The starting design is a 121-residue nanobody (VHH) modelled against the ribosomal silencing factor RsfS from Candidatus Kinetoplastibacterium. All the structures and binding changes here come from computation, not measurement.

Target sequence: MCIDKLQQNIIEILEDLKSQDIVILDTKSNTILFDKMIITTSSSNRHGRAIATNLYKTKNKLNKSIKIEGVENGDWIIVDLEDIVVHIMQKDYRDLYDLESLWNK

Starting nanobody: DVQLQESGGGSVQAGGSLTLSCTASGLIYPNTITGWYRQAPGKERELIATISSEGTPKYKDSVQGRFIITRDNTGDNTKSTVTLQMNRLKPEDTAVYYCNTFNATEGTMTWGQGTRVTVSS

Predicted starting complex, target first:
Amino acid sequence: MCIDKLQQNIIEILEDLKSQDIVILDTKSNTILFDKMIITTSSSNRHGRAIATNLYKTKNKLNKSIKIEGVENGDWIIVDLEDIVVHIMQKDYRDLYDLESLWNK
Amino acid sequence: DVQLQESGGGSVQAGGSLTLSCTASGLIYPNTITGWYRQAPGKERELIATISSEGTPKYKDSVQGRFIITRDNTGDNTKSTVTLQMNRLKPEDTAVYYCNTFNATEGTMTWGQGTRVTVSS
């Protein structure tokens, strides 16, 4: 599956589950481990876990291995889909870590 | 891999100061962010401050103006120290303090073991 299709599938899930402020960053110039980072805001720990669960359920369709970190706590969940890494963050976590500034310099 | 070592915890009276340190060692990783968290008795762990690899700090409102996070990298990129200077400490600052490092290049997070801070009234 090409990365554009993977990205489209991820974005559809994020939008269907009403996550906020979806940002897509091209990371190829900064790392060889993945090509894109997607950052989105969850409204609660439960909402973040629901998004992560739906991404996990699509792994066979996406034909990718999936690693998930932070799902137990739920404030910041990292879903590693090999070519794309998805960050699902509550607002205060997103503001303090400010991941977007790492890639825009 | 990155390994984290926290130090500087202890007991202090209200109004006092403590300095915590978090030393990271391991492979060189561009684009790292170090965060300090705390877990008070009976409460969930909370993120209180972060610092970027370039030294840009950010703070949660509850510690803004009292806590100062700084970083000092050694002459090579395999070791760095992040410091949390905690001033005007209050009994509600009593907690176990944890540092963590997020490696944006690998998409991974590493945690320290924690250091206890007790503030007596």
């Amino acid at each position: 599956m090409c990365i554009d299709k993977l990205q489209q599938n991820i974005i559809e899930i994020l939008e269907d589950l009403k996550s906020q402020d979806i940002v897509i960053l091209d990371t190829k110039s900064n790392t060889i481990l993945f090509d894109k980072m997607i950052i989105t805001t969850s409204s609660s720990n439960r909402h973040g876990r629901a998004i992560a669960t739906n991404l996990y359920k699509t792994k066979n369709k996406l034909n990718k291995s999936i690693k998930i970190e932070g799902v137990e706590n739920g404030d910041w969940i990292i879903v590693d889909l090999e070519d794309i890494v998805v960050h699902i963050m509550q607002k205060d976590y997103r503001d303090l870590y400010d991941l977007e500034s790492l890639w825009n310099k | 891999d990155v390994q984290l070592q926290e130090s500087g915890g202890g007991s202090v009276q209200a109004g006092g100061s403590l300095t915590l340190s978090c030393t990271a060692s391991g492979l060189i990783y561009p684009n790292t962010i170090t965060g300090w968290y705390r877990q008070a008795p009976g409460k969930e762990r909370e993120l209180i401050a972060t610092i970027s690899s370039e030294g840009t700090p950010k703070y949660k409102d509850s510690v803004q103006g009292r806590f100062i996070i700084t970083r000092d990298n050694t002459g090579d990129n395999t070791k760095s120290t992040v410091t949390l200077q905690m001033n005007r400490l209050k009994p509600e600052d009593t907690a176990v303090y944890y540092c963590n490092t997020f490696n944006a290049t690998e998409g991974t997070m590493t945690w320290g073991q924690g250091t206890r801070v007790t503030v007596s009234s």

Numbering runs sequentially along each chain, without an antibody scheme. The nanobody uses its framework as well as its loops: I33, Y37, L47, T50, K58 and N100 gather around a mostly helical stretch of the target containing Y93, L96, Y97, D98 and L102. In CDR3, F102 rests against target W76, I78, H87 and L99, while the residues after it reach target T31, L33, W76 and W103. Each design is compared with the baseline, meaning the best design so far.

## N100→S

Binder N100, in CDR3, hydrogen bonds to target Y97. The bottom line on N100→S is improved predicted binding, so it becomes the baseline.

Serine keeps the bond to Y97, while binder A104 loses its contact with target W103. The shorter side chain may make the same bond with less crowding, but the contacts alone don't explain the gain.

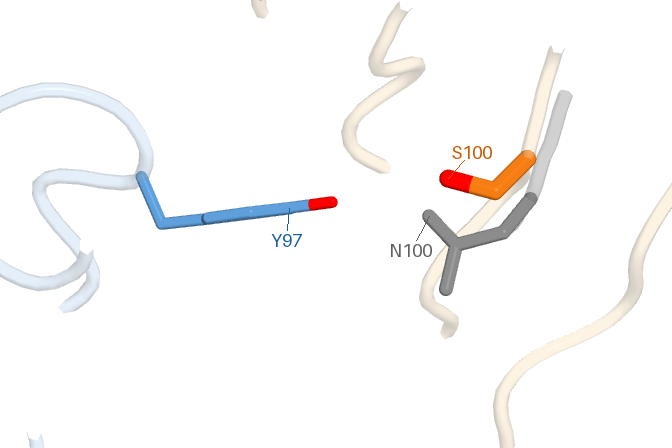
N100→S beside target Y97, with the old side chain in gray, the new one in orange and target residues in blue. Each close-up shows one of several predicted models, with close polar atoms joined by dashes; the text follows the consensus of the predictions, so the two can differ.

## I33→H

Binder I33, in CDR1, lies against target Y97 and L102. With I33→H, predicted affinity worsens sharply, and isoleucine stays.

The variant has no reliable modelled pose, so there are no new contacts to interpret. A polar, rigid ring is plausibly a poor substitute for an aliphatic side chain on this greasy surface.

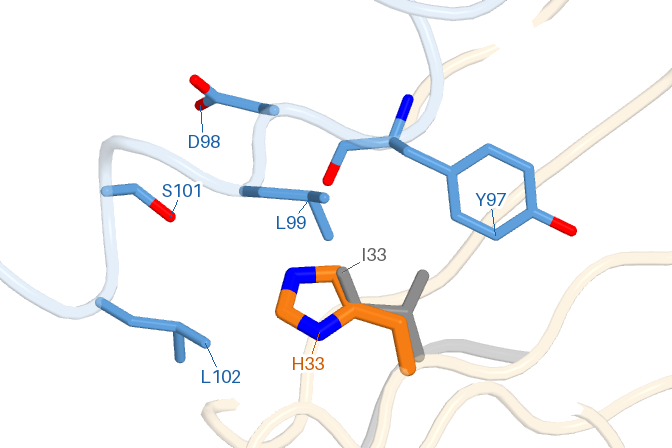
I33→H with target Y97, D98, L99, S101 and L102.

## T105→Y

In the baseline, T105 of CDR3 leans on target T31. Relative to that design, T105→Y is predicted to bind worse and is dropped.

Tyrosine contacts target N30 and makes a backbone hydrogen bond to T31. Neither looks harmful, so the cause is unclear, though the large ring may be awkward to fit beside this target loop.

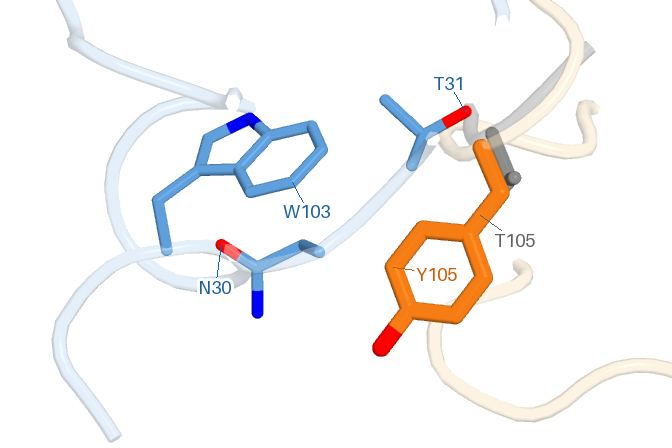
T105→Y with target N30, T31 and W103.

## F102→H

Binder F102 nestles among target W76, I78, H87 and L99. The F102→H variant's modelled grip is far looser than before, so phenylalanine remains.

Histidine holds on to W76 alone, and a baseline salt bridge between binder E54 and target K105 also disappears. This largely hydrophobic patch seems to need more than a flat ring, and histidine is both smaller and costlier to remove from water.

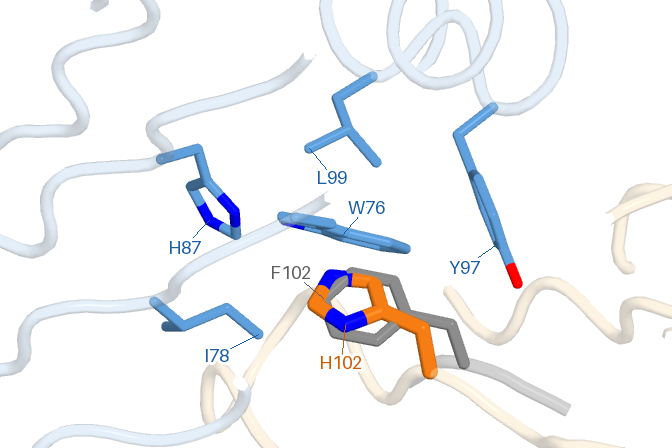
F102→H with target W76, I78, H87, Y97 and L99.

## G35→L

Binder G35, in CDR1, only grazes target Y97. For G35→L, the computed verdict is strongly unfavorable, and the baseline keeps glycine.

No dependable pose emerges. Light contact at a glycine doesn't necessarily mean there is room to fill, and leucine may crowd Y97 or the neighboring binder residues.

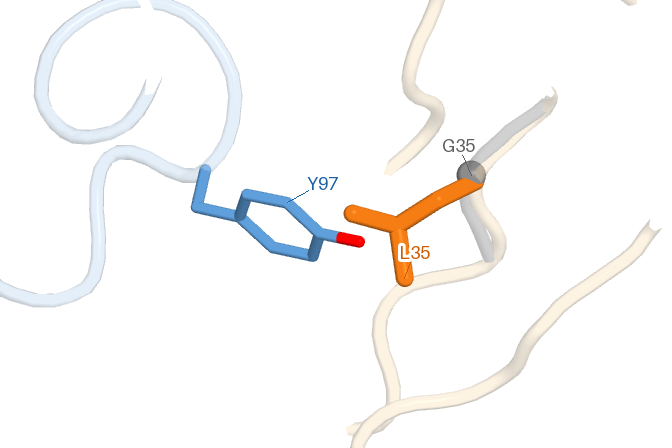
G35→L overlaid on the baseline pose, with target Y97.

## G35→E

The same glycine at the edge of target Y97 now becomes glutamate. Once G35→E is introduced, the predicted interaction weakens greatly, and glycine again stays.

This complex can't be placed with confidence either. Burying a charge could contribute, but since nonpolar leucine also fares badly, lack of space is the simpler inference.

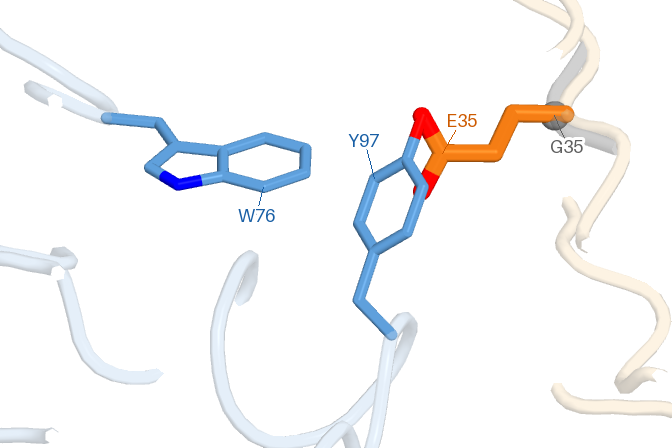
G35→E overlaid on the baseline pose, with target W76 and Y97.

## E54→Y

Binder E54, in CDR2, forms a salt bridge with target K105. The upshot of E54→Y is poorer predicted binding, so glutamate is retained.

Tyrosine lies against target L102 and K105 but cannot pair charges with the lysine. The added surface contact apparently doesn't repay the lost electrostatic attraction.

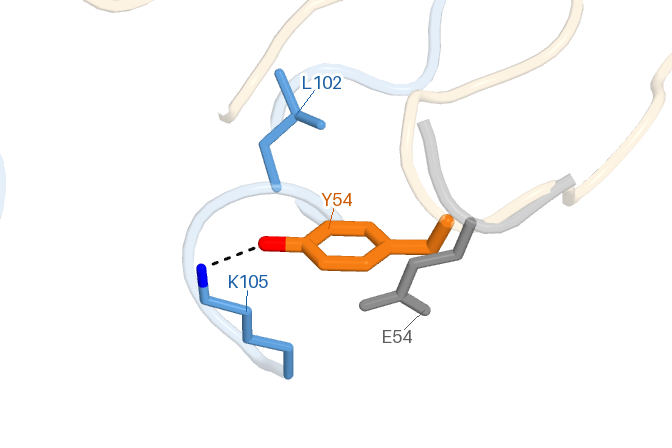
E54→Y with target L102 and K105.

## N31→Q

Binder N31, in CDR1, just brushes target L102 and W103. With N31→Q, computed affinity is roughly maintained, and the baseline is unchanged.

Glutamine is one methylene longer and makes fuller contact with both residues. The benefit may be offset by the cost of holding a flexible, polar side chain against hydrophobic ones.

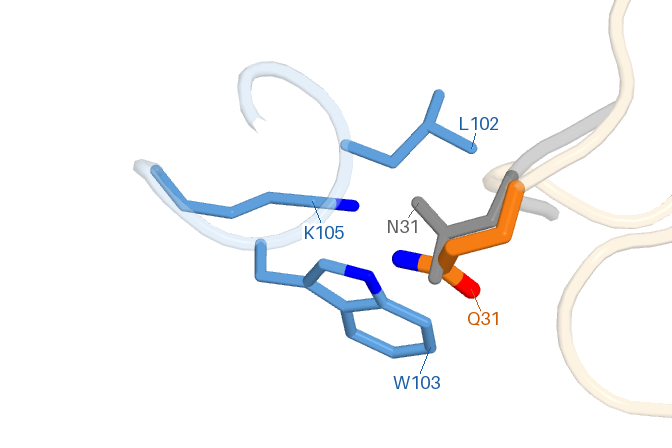
N31→Q with target L102, W103 and K105.

## S53→H

Binder S53, in CDR2, has no consistent contact with the target. Compared with the baseline, S53→H is expected to bind about the same, and it isn't carried forward.

Histidine finds no lasting partner either. Although it is next to E54, this position probably contributes little to the interface.

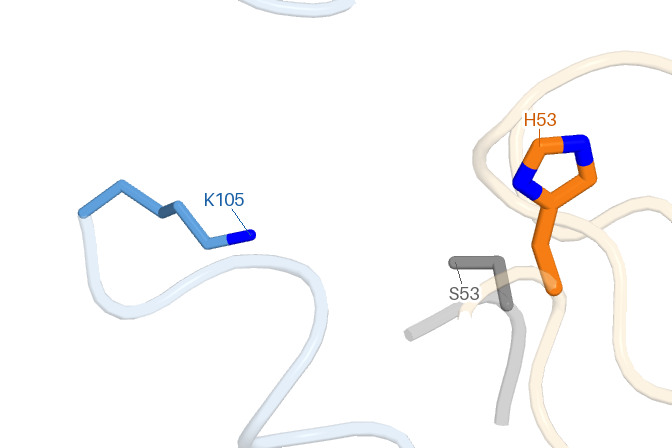
S53→H with target K105.

## G107→L

Binder G107, in CDR3, makes only glancing contact with target I78. The G107→L variant's predicted grip is tighter than before, and it becomes the baseline, with S100 still in place.

Leucine reaches I78, D80 and V85 on the target's strands, while binder E106 lets go of target L33. Covering the nonpolar I78 and V85 likely outweighs that loss. Unlike G35, this glycine seems to have usable space beside it.

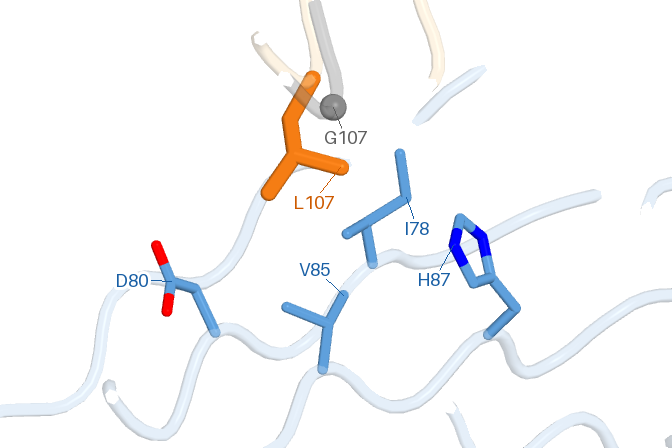
G107→L with target I78, D80, V85 and H87.

## I33→V

Binder I33, still against target Y97 and L102, is shortened by one carbon. Looking at I33→V, the computed verdict is neutral, and isoleucine stays.

Valine preserves both contacts. Taken with the histidine result, this suggests that a branched, nonpolar side chain matters more here than its exact length.

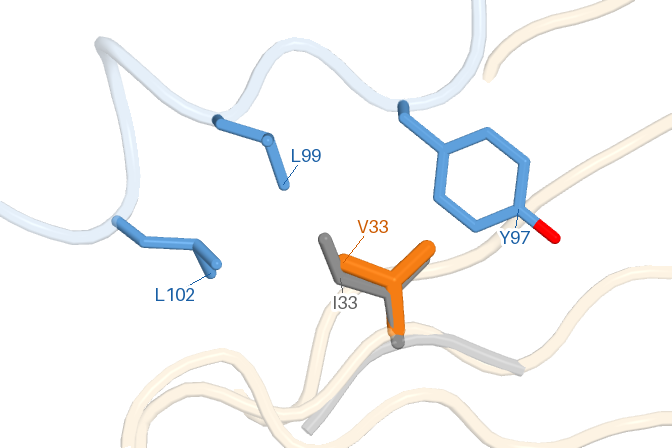
I33→V with target Y97, L99 and L102.

## F102→V

Valine now replaces the binder ring that spans target W76, I78, H87 and L99. With F102→V in place, the modelled interaction weakens, and the replacement is discarded.

Valine touches just W76 and Y97, and binder L107 comes off target I78. Elsewhere, binder E44 gains a hydrogen bond to target N73, and binder M109 meets target V71. Valine is probably too small to span the patch. Its penalty is milder than histidine's, albeit from a different baseline, which fits a need for both size and hydrophobicity.

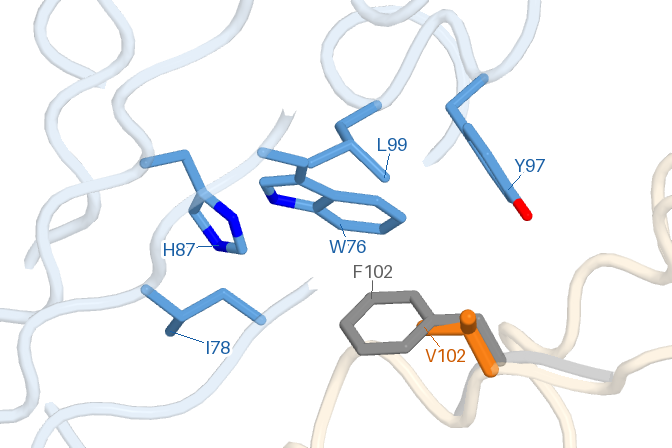
F102→V with target W76, I78, H87, Y97 and L99.

## L107→H

Binder L107 covers target I78, D80 and V85. The bottom line on L107→H is that predicted binding is essentially unaffected, so leucine remains.

Histidine keeps I78, gives up V85 and hydrogen bonds to D80. The patch mixes nonpolar and charged groups, so a polar bond can apparently make up for some lost packing.

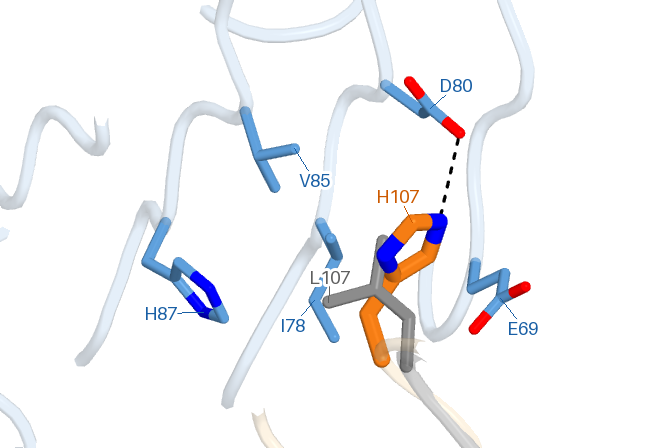
L107→H with target E69, I78, D80, V85 and H87.

## N31→Y

In the current baseline, binder N31 rests on target W103. With N31→Y, predicted affinity improves, and Y31 joins S100 and L107 in the baseline.

Tyrosine lies across target N30, L102 and W103 and hydrogen bonds to N30. CDR3 gains contacts too: A104 meets target W103, and T105 meets target T31 and W103. The ring probably offers a broad, rigid face that glutamine lacks, and it may help seat the neighboring loop.

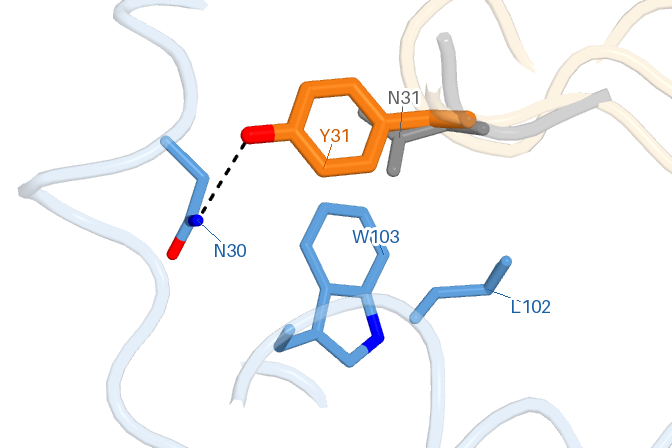
N31→Y with target N30, L102 and W103.

## Y31→G

This replacement removes the binder side chain that engages target N30, L102 and W103. Relative to the baseline, Y31→G is expected to bind worse, so tyrosine stays.

Glycine only skims L102. Binder A104 loses target W103, and binder L107 trades target D80 for F34. The result supports the idea that the tyrosine side chain makes a contribution of its own.

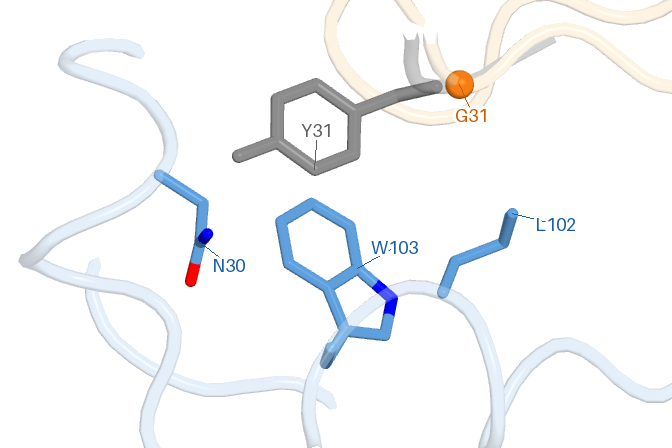
Y31→G with target N30, L102 and W103.

## T105→V

Binder T105 now sits against target T31 and W103, and T105→V swaps its hydroxyl for a methyl. The variant's modelled grip is no tighter or looser to speak of, and threonine is kept.

Valine retains both contacts and adds target L33. The hydroxyl therefore seems dispensable, and the earlier tyrosine result suggests that compact shape is what counts.

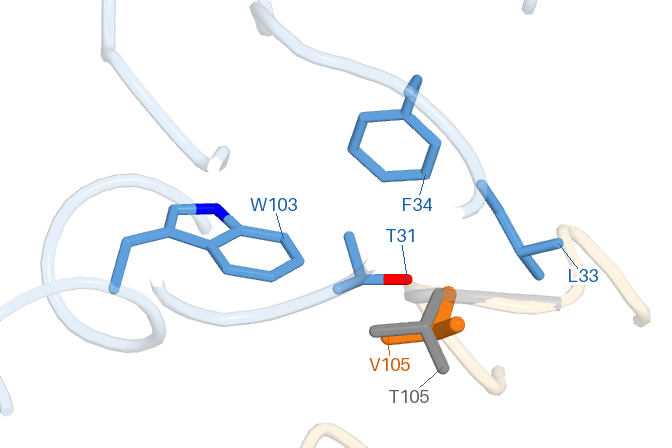
T105→V with target T31, L33, F34 and W103.

## Y31→D

Aspartate takes the place of the binder tyrosine lying on target N30, L102 and W103. Once Y31→D is introduced, the predicted interaction weakens, and the baseline stands.

Aspartate scarcely reaches L102, and binder A104 and T105 both lose target W103. Like glycine, it is probably too short to cover this surface, and its charge is unlikely to suit leucine and tryptophan.

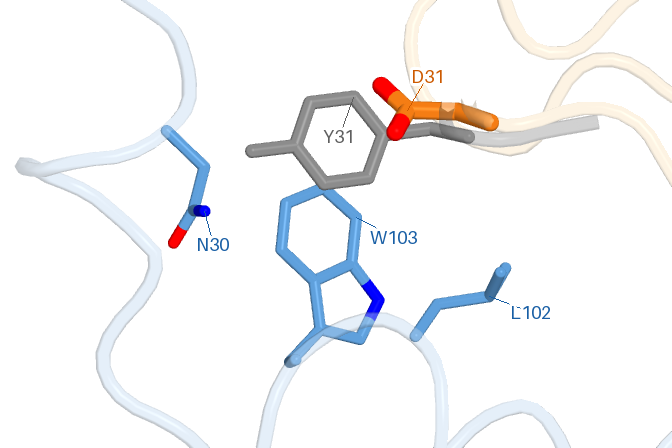
Y31→D with target N30, L102 and W103.

## The resulting design

The best design combines N100→S, G107→L and N31→Y. It is predicted to bind far better than the starting nanobody, and its interface is modelled with confidence.

Final sequence: DVQLQESGGGSVQAGGSLTLSCTASGLIYPYTITGWYRQAPGKERELIATISSEGTPKYKDSVQGRFIITRDNTGDNTKSTVTLQMNRLKPEDTAVYYCSTFNATELTMTWGQGTRVTVSS

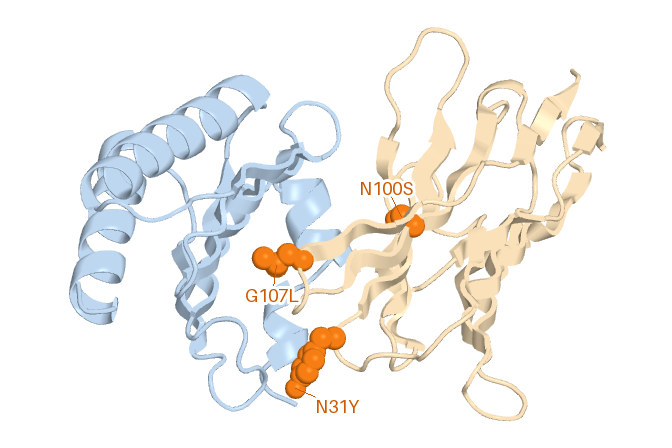
The whole final complex, with the target in pale blue, the binder in pale orange and the side chains that differ from the start as orange spheres.

Against this target, the predictions favor well-fitted hydrophobic contacts supported by polar ones. On the binder, that means phenylalanine at 102 for target W76, I78, H87 and L99, isoleucine or valine at 33 for target Y97 and L102, and tyrosine at 31 for target N30, L102 and W103. Position 107 benefits from a side chain that reaches the strands around target I78, with leucine and histidine doing about equally well. Serine is preferred to asparagine at 100, a compact threonine or valine suits 105, and glutamate at 54 pairs with target K105.

Binder Y37, L47, T50 and M109 also line the final interface, as do K58 and K60, which form salt bridges with target D98 and D92 respectively. None of these is varied, so their preferences remain open.

The predictions argue most strongly against histidine at binder positions 33 and 102, and against leucine or glutamate in place of G35. They also disfavor shrinking F102 to valine, putting tyrosine at 54 or 105, and giving up the ring at 31 for glycine or aspartate.